Minibinder mutations against a flavobacterial M15 peptidase

This site posed a problem of mixed chemistry: a binder had to cover aromatic and aliphatic side chains while accommodating the charges and exposed backbone around them. The target was the peptidase M15B and M15C DD-carboxypeptidase VanY/endolysin from Flavobacteriia, possibly a single domain of it.

Target sequence: MKIKPTIYPYFLGFSLLAITPSCAQKTENQSVIEVDNTQTLDTVNIEQQHFSMDELIGKSKLDLVGKDYQLRPEVAKAFEAMSQEARKAGFRIVVVSSYRNYNYQNGIWERKYKANISKKMKPIDNLNKIIEYSTIPGTSRHHWGTDLDIIDISKGYPKDPLNEKHFNEGGQMHEFKKWLDENAENFGFYLVYTNATDRKGFRYEPWHFSYKAISKPMLAAFKKLDIKTILQNNLLMGSENFSDEFIQKYINENIFDINPSLLP

Starting binder, with 74 residues and three helices: MSDADEFDPDDIDPDMSDEDAIEALRQFAREQYGDDPEEAEEFARNILEGVAQIENPQDAKEYLLGIMRARRRY

Computed backbone of the complex, before any changes:
Amino acid sequence: MKIKPTIYPYFLGFSLLAITPSCAQKTENQSVIEVDNTQTLDTVNIEQQHFSMDELIGKSKLDLVGKDYQLRPEVAKAFEAMSQEARKAGFRIVVVSSYRNYNYQNGIWERKYKANISKKMKPIDNLNKIIEYSTIPGTSRHHWGTDLDIIDISKGYPKDPLNEKHFNEGGQMHEFKKWLDENAENFGFYLVYTNATDRKGFRYEPWHFSYKAISKPMLAAFKKLDIKTILQNNLLMGSENFSDEFIQKYINENIFDINPSLLP
Amino acid sequence: MSDADEFDPDDIDPDMSDEDAIEALRQFAREQYGDDPEEAEEFARNILEGVAQIENPQDAKEYLLGIMRARRRY
């Protein structure tokens, strides 16, 4: 493939954006929001909310906001409040990942599946290897616009940003982890995949937080879906081997064996 | 290099040129926004503007590639 010469990163560091950013309408709402003091954000009124199946599985276009992340407006507002308080404490939060649509997650799935086929893995061993680290497309919490992977760059820009070692004692984000442990829940954010010793499913992810007020109702709605039929009908690579046992284990361990505070 | 068996689908070439890194970011955005090429381009530009705050150009590139690898891995 021919590579077009582009000088974006070095010439356009300040003029890369289109001349007229139409969505950059300055509204006083953002500046005036220094509204109320802290609120108790543990519980939003969770009156019955209706989520379509396509919204729950990442196939619907969501109303998302953000410049270098994509989150539901309420989530973005809470995140910016948390980020402002983190800045006062000396931290600089960057969002590494947030919203992911179905097709994006399916790209990860297919790439890993094909790589395992080239290693001549049996079909079920292939699937089990992929889900050590990756969600089955349609089951990612990143589909909801409520979840984000965050790091602290106050001590530099890591080459491998989503690495547990940075959050451990001696790592550049250890003090940030302690700050998150003490403060994130005040803004409605809860760690998803904890380091509890008896937890199964996905590994510990000290960077992955979820906005509970929305994600907990979404998980409740997701639980009501016929997840087995949905996964089988989506024609994923390897889905002919989605046995009842495989799917039930994945549901129990990868979907629901998470921070209990986030369970409906 | 991460888990270097024969092929690691999470690998992104660390010696990628600046032009290739930008194109990889654009492809990444198109994977996310496949039906809306204007939104994909704006997303890629916003990421590039954030990375441009890093004074050292090589550090900026290495960080950008690290972010893309992380999003492909998890």

All structures, and every judgment that binding rose, fell or held steady, came from computation rather than measurement. Each candidate was built from the incumbent, the best design so far, and its mutations were carried forward only if it displaced that design.

The first candidate carried E31N/L48F. Binder Glu31, in helix 1, had grazed target Asn101 and Tyr104, and Leu48, in helix 2, had brushed target Tyr8. Predicted binding was weaker. The binder took a different pose, with Phe48 against target Phe14 and Asn31 lacking a stable partner. Neither mutation could be blamed separately.

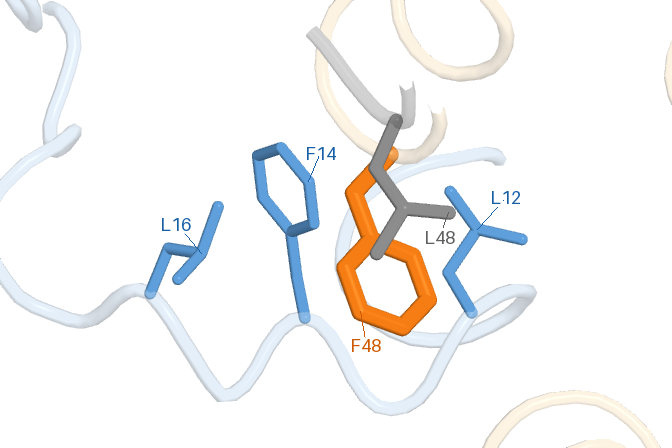
L48F near target Leu12, Phe14 and Leu16, with the old binder overlaid on the new pose, the old side chain gray, the new one orange and target residues blue. Throughout, dashed lines are the polar contacts of just the one model drawn; the text follows the consensus of the predictions, so the two can differ.

In N46M/E49R/N56D, two mutations lay in helix 2, where Asn46 had hydrogen-bonded to the backbone of target Lys67 and Glu49 had formed a salt bridge with its side chain. Loop residue Asn56 had no lasting contact. The combination was predicted to stabilize the complex and became the incumbent. Met46 lay across target Asp68, Tyr69 and Gln70, Arg49 took over bonding to the Lys67 backbone, and Asp56 stayed free. The pose shifted, bringing binder Tyr33 and Phe43 onto target Tyr104. Broader packing plausibly outweighed the lost salt bridge, though the credit belonged to the set.

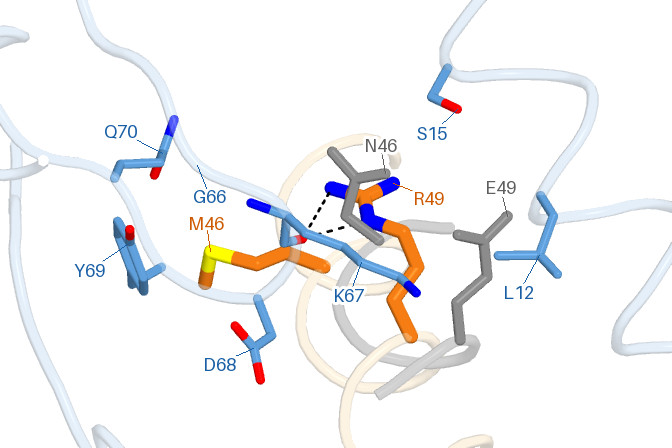
E49R and N46M beside target Lys67, Asp68, Tyr69 and Gln70.

R26Y/R73W replaced two arginines. Arg26, in helix 1, had skimmed target Phe11, while Arg73, in helix 3, had paired with target Asp160 and bonded through its backbone to target Lys112. The candidate was inferior by the score. Tyr26 packed against Phe11 and Trp73 against Lys112, keeping the backbone bond but not the salt bridge. Binder Ile54 also left target Tyr157 for Ile153, so the new rings may have encouraged a poorer fit overall.

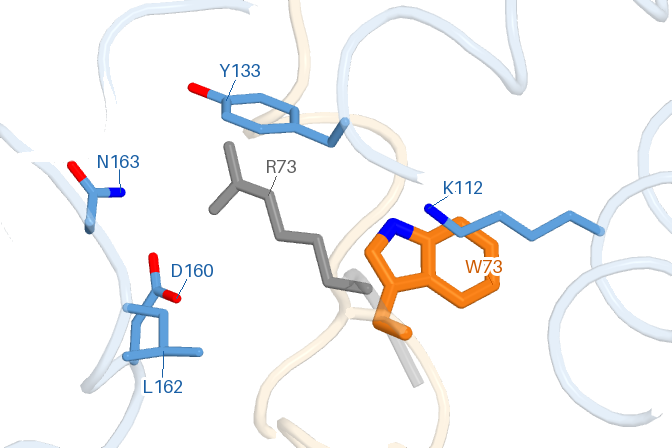
R73W among target Lys112, Tyr133, Asp160, Leu162 and Asn163.

R73K changed that same partner of target Asp160 and Lys112 alone, keeping its charge. It was predicted to be neutral and was not retained. Lys73 preserved the backbone bond and rested on target Tyr133 without the salt bridge, suggesting that the ion pair was dispensable.

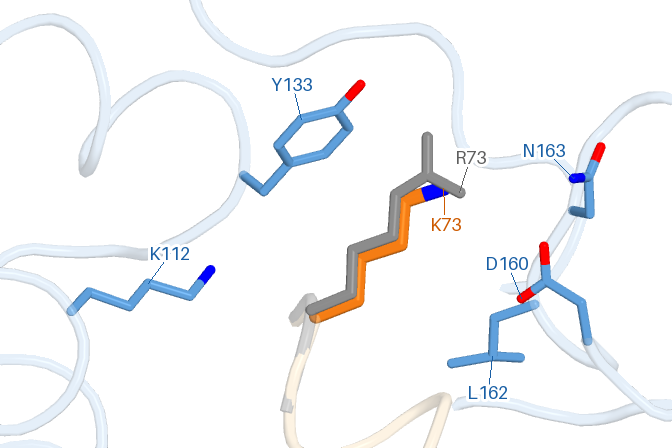
R73K with target Lys112, Tyr133 and Asp160.

E31D shortened a helix 1 side chain that had only just reached target Gly107. The mutation was predicted to be deleterious. Asp31 made the same faint contact, and binder Glu62 gained packing against target Tyr157, so the contacts did not explain the loss. Aspartate's lower helix propensity was one possible cause.

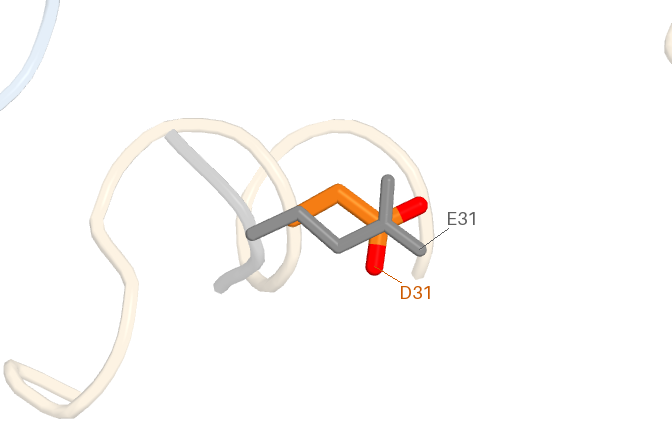
E31D, with no target residue near enough to be drawn.

Next came D18T/R45E. Asp18, in helix 1, had touched target Met1 and bonded to the backbone of target Lys2, whereas Arg45, in helix 2, had no regular partner. Predicted binding was stronger, and both mutations were kept. Neither new side chain engaged the target consistently, although binder Gln32 gained a hydrogen bond to the backbone of target Tyr104. Any benefit was probably indirect.

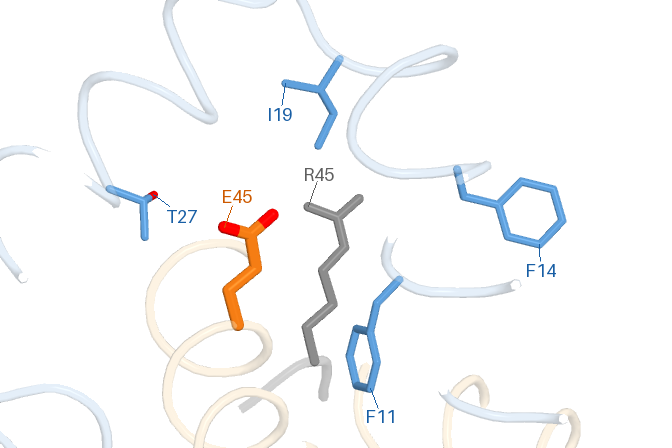
R45E with target Phe11, Phe14, Ile19 and Thr27.

Q32F/R71S altered two partners of target Tyr104. Gln32, in helix 1, had bonded to its backbone, and Arg71, in helix 3, had bonded to Tyr104, target Ser97 and the backbone of target Val96. The pair was predicted to diminish binding greatly. Phe32 packed against target Tyr104, Ile108 and Arg111, while Ser71 reached only Tyr104. Added hydrophobic contact apparently could not replace the lost hydrogen bonds, though each mutation's share was unresolved.

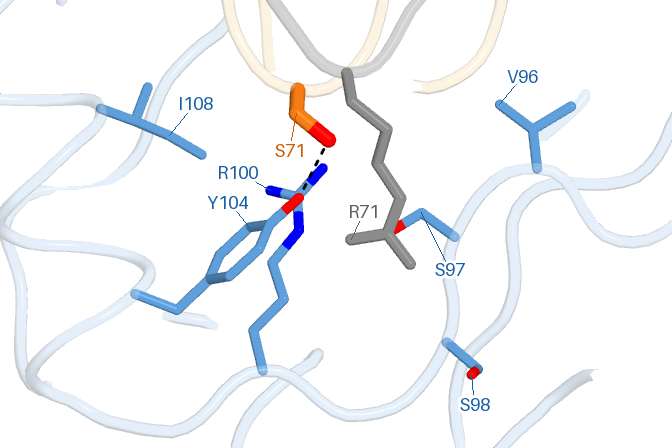
R71S near target Val96, Ser97, Arg100 and Tyr104.

F43N put a small amide in place of the helix 2 ring that had rested on target Tyr104. This was predicted to destabilize the complex. Asn43 made no persistent contact, and in the shifted pose binder Glu39 lost its hydrogen bond to target Asn101. The ring had likely helped to seat helix 2 by covering the tyrosine.

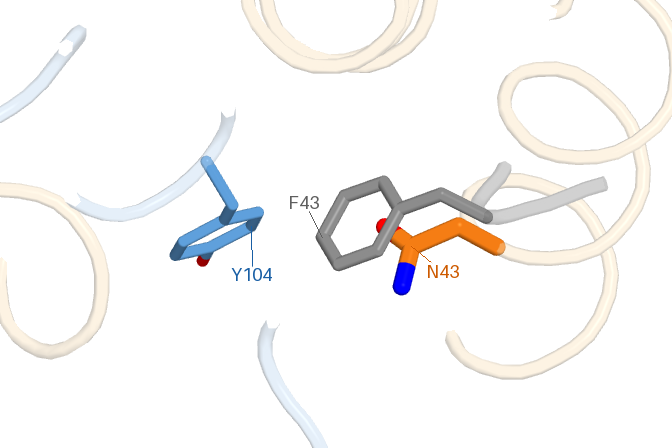
F43N beside target Tyr104.

Q53D/E62W/G66F involved three lightly engaged positions. Gln53, in helix 2, had brushed target Lys67, Asp68 and Arg92. In helix 3, Glu62 had grazed target Tyr157 and Lys159, and Gly66 target Pro158, Lys159 and Pro161. Predicted binding was far weaker. Asp53 formed a salt bridge with Lys67, Phe66 met target Ile151, Tyr157 and Pro161, and Trp62 found no partner. Meanwhile binder Arg49 lost its bond to Lys67, and binder Ile54 and Asp59 left Tyr157. The new contacts may have displaced more useful ones.

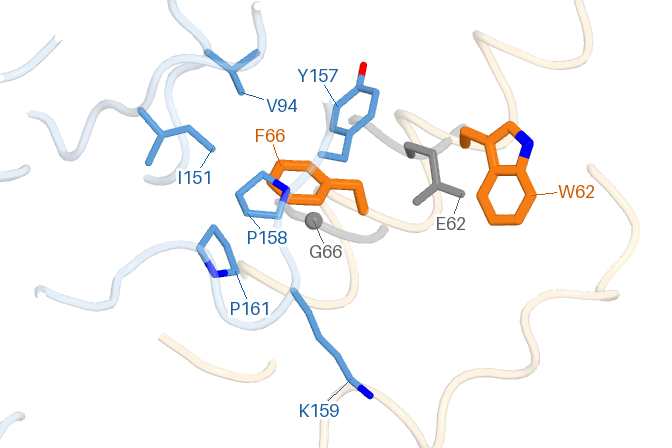
G66F and E62W near target Ile151, Tyr157, Lys159 and Pro161.

E6P changed a residue in the binder's N-terminal loop that had made glancing contact with target Lys119 and Lys129. The candidate was about level by the score, so the incumbent stayed. Pro6 packed against target Ala115, a small contact that seemed to add little.

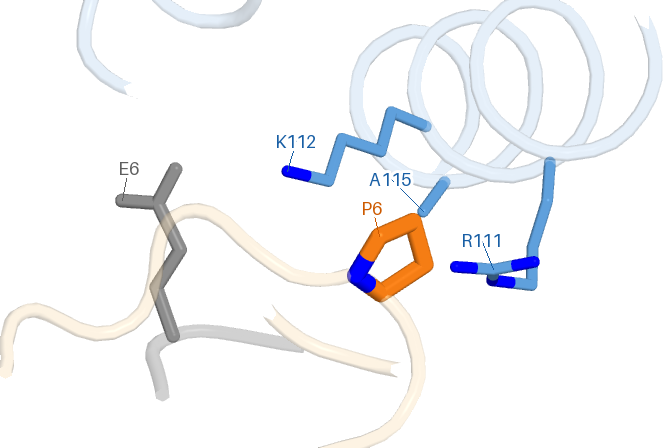
E6P near target Arg111, Lys112 and Ala115, with the old binder overlaid on the new pose.

Y63L trimmed a helix 3 residue that had lain against target Val94 and Tyr157. It was predicted to boost binding and was carried forward. Leu63 kept both partners as the pose adjusted. The backbone of binder Gln53 gained a bond to target Arg92, and binder Arg71 took over packing against target Val96 from binder Ile67. The smaller hydrophobic side chain probably let the helix settle more comfortably.

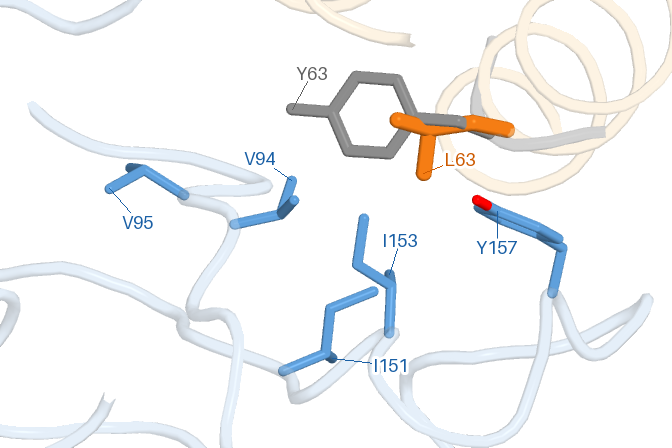
Y63L among target Val94, Val95, Ile151, Ile153 and Tyr157.

A60Y/I67W enlarged two helix 3 residues. Ala60 had sat against target Phe11, and Ile67 had lightly touched target Val94, Val96 and Pro161. The candidate was far inferior by the score. It could not be placed reliably on the target, so no new contacts could be read, and crowding by one or both rings remained a conjecture.

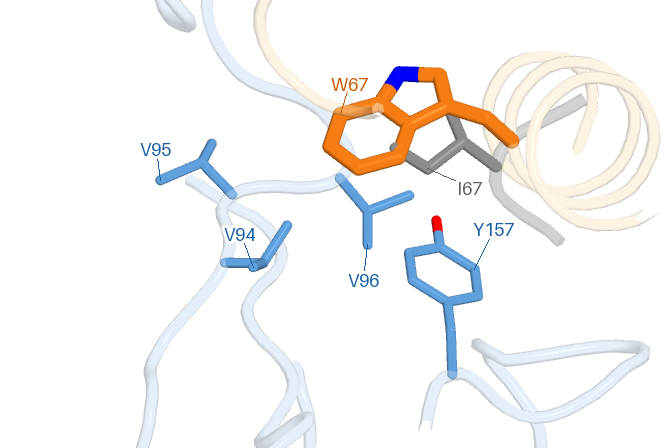
I67W with target Val94, Val95, Val96 and Tyr157.

F28Y/F43V/D59F made one mutation in each helix. Phe28 had grazed target Tyr104, Phe43 had packed against it, and Asp59 had leaned on target Tyr157. The set was predicted to be strongly deleterious. Tyr28 hydrogen-bonded to Tyr104, Val43 only brushed target Gln70, and Phe59 stayed on Tyr157. Binder Arg71 now bonded to Tyr104 through its backbone instead of its side chain. Disruption around that tyrosine was a plausible contributor, consistent with F43N.

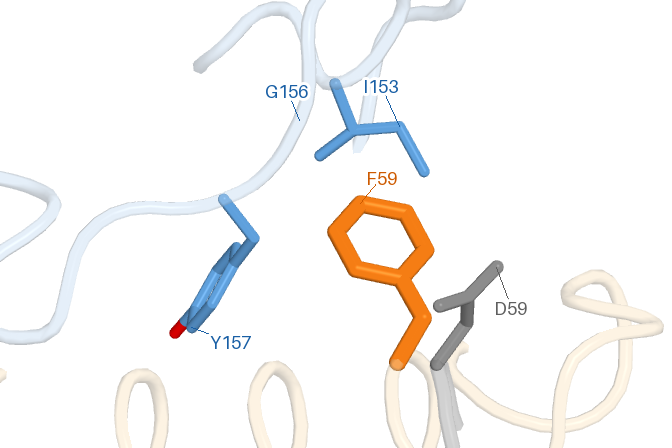
D59F beside target Ile153, Gly156 and Tyr157.

R69N shortened a helix 3 residue that had packed against target Lys159. Predicted binding was essentially unchanged, and Arg69 was kept. Asn69 bonded to the Lys159 backbone, apparently an even exchange for the lost packing.

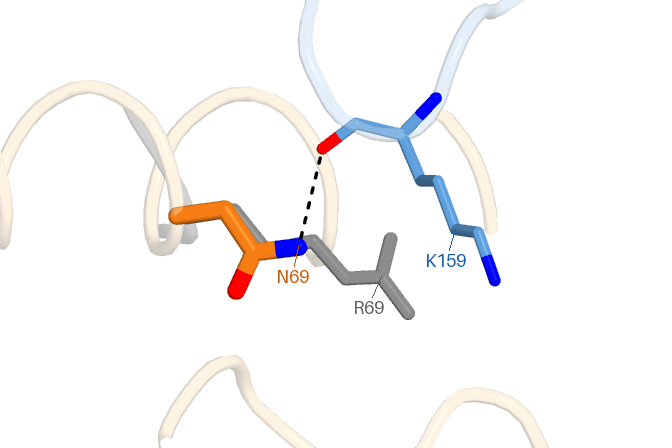
R69N next to target Lys159.

I22E introduced a charge where helix 1 had touched target Ile7. The mutation was predicted to be neutral and was set aside. Glu22 held no steady contact, which implied that the hydrophobic contact with Ile7 had contributed little.

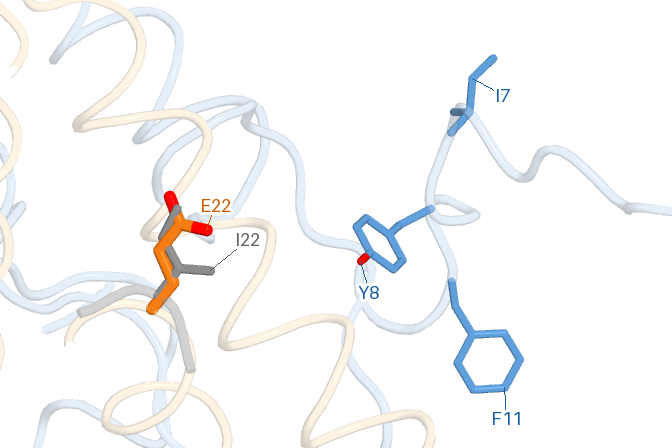
I22E near target Ile7, Tyr8 and Phe11.

T18D/E38D/R71E followed. In the incumbent, Thr18 lay against target Phe11, and Glu38, in helix 2, had no fixed partner. Arg71 engaged target Val96, Ser97 and Tyr104, close to the like charge of target Arg100. Together the mutations were predicted to diminish binding. Glu71 formed a salt bridge with Arg100 and still bonded to Tyr104, but gave up Val96 and Ser97, and neither aspartate engaged the target. As with R71S, losing those strand contacts may have mattered, although position 71 was not changed alone.

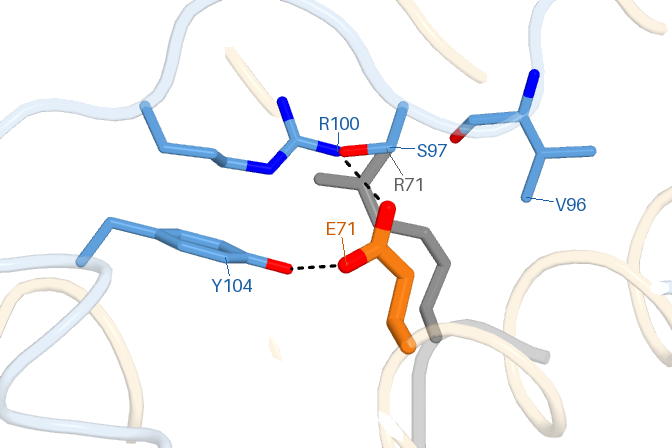
R71E with target Val96, Ser97, Arg100 and Tyr104.

I22L/R26H/I54M affected helix 1 and the loop before helix 3. Ile22 had touched target Ile7, Arg26 had no consistent contact, and Ile54 had rested on target Tyr157. Predicted binding was weaker. Leu22 and His26 were unengaged, Met54 moved to target Ile153, and binder Leu63 and Arg71 lost their packing against target Val94 and Val96, respectively. Since position 22 had tolerated glutamate, the loop mutation was a likelier cause, though unproven.

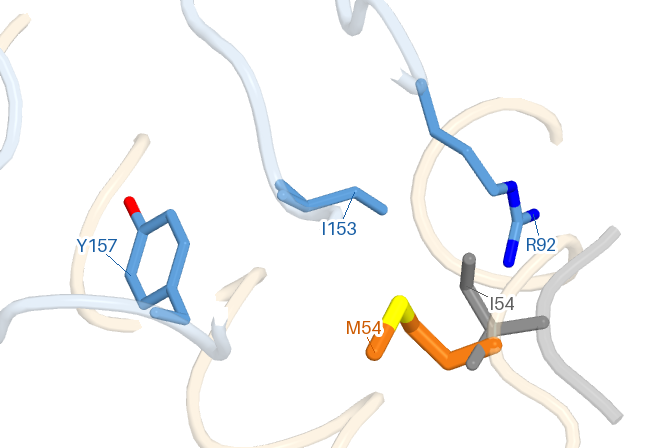
I54M near target Arg92, Ile153 and Tyr157.

E62M removed a helix 3 charge that had scarcely reached target Tyr157. It was predicted to leave binding about the same and was not adopted. Met62 touched the tyrosine just as faintly, so its hydrophobic surface probably went unused.

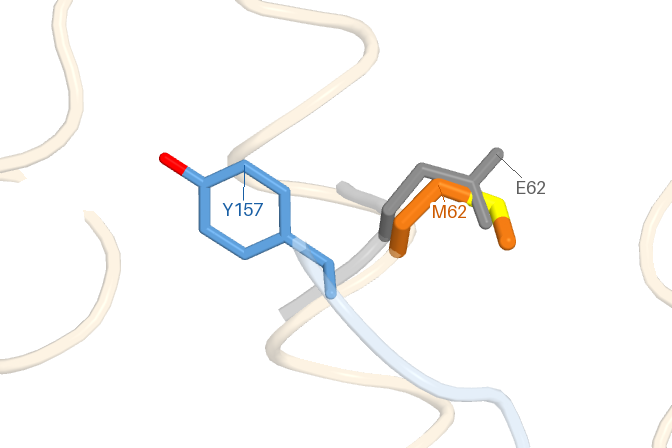
E62M beside target Tyr157.

The best design overall was the one established by Y63L. It carried D18T/R45E/N46M/E49R/N56D/Y63L, was far superior to the start by the score, and had a confidently predicted interface.

Final sequence: MSDADEFDPDDIDPDMSTEDAIEALRQFAREQYGDDPEEAEEFAEMILRGVAQIEDPQDAKELLLGIMRARRRY

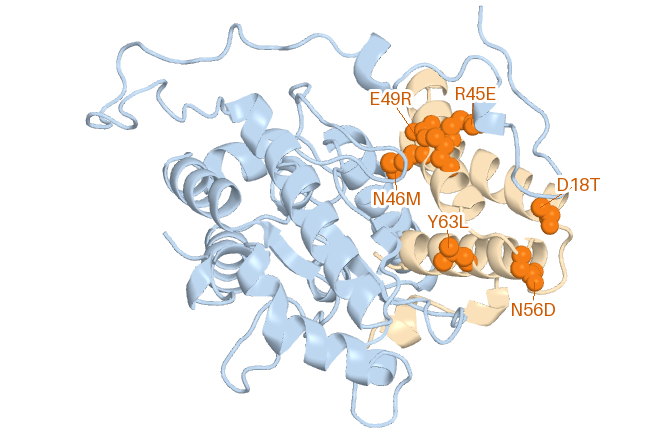
The whole final complex, with the target pale blue, the binder pale orange and side chains that differ from the start as orange spheres.

The predictions favored a binder that surrounded target Tyr104 with aromatic rings at positions 33 and 43 and hydrogen bonds from Gln32 and Arg71. A long donor at 71 also reached target Val96 and Ser97. Along target Lys67 to Gln70, they favored a flexible hydrophobic residue at 46 and arginine at 49, which were tested only together and with Asp56. At target Val94 and Tyr157, leucine was preferred to tyrosine at binder position 63, with Ile54 also covering Tyr157. Binder Tyr74, never varied, completed the modelled interface against target Tyr133, Leu162 and Trp207, while binder Thr18 and Glu45 were favored as a pair without a clear explanation.

Binder positions 6, 22, 62, 69 and 73 each tolerated a single substitution without gain. The predictions argued against aspartate at 31 and a small polar residue at 43. Less directly, through combined mutations, they also argued against replacing Gln32, Ile54 or Arg71, and against adding large rings at 60, 66 and 67 on helix 3.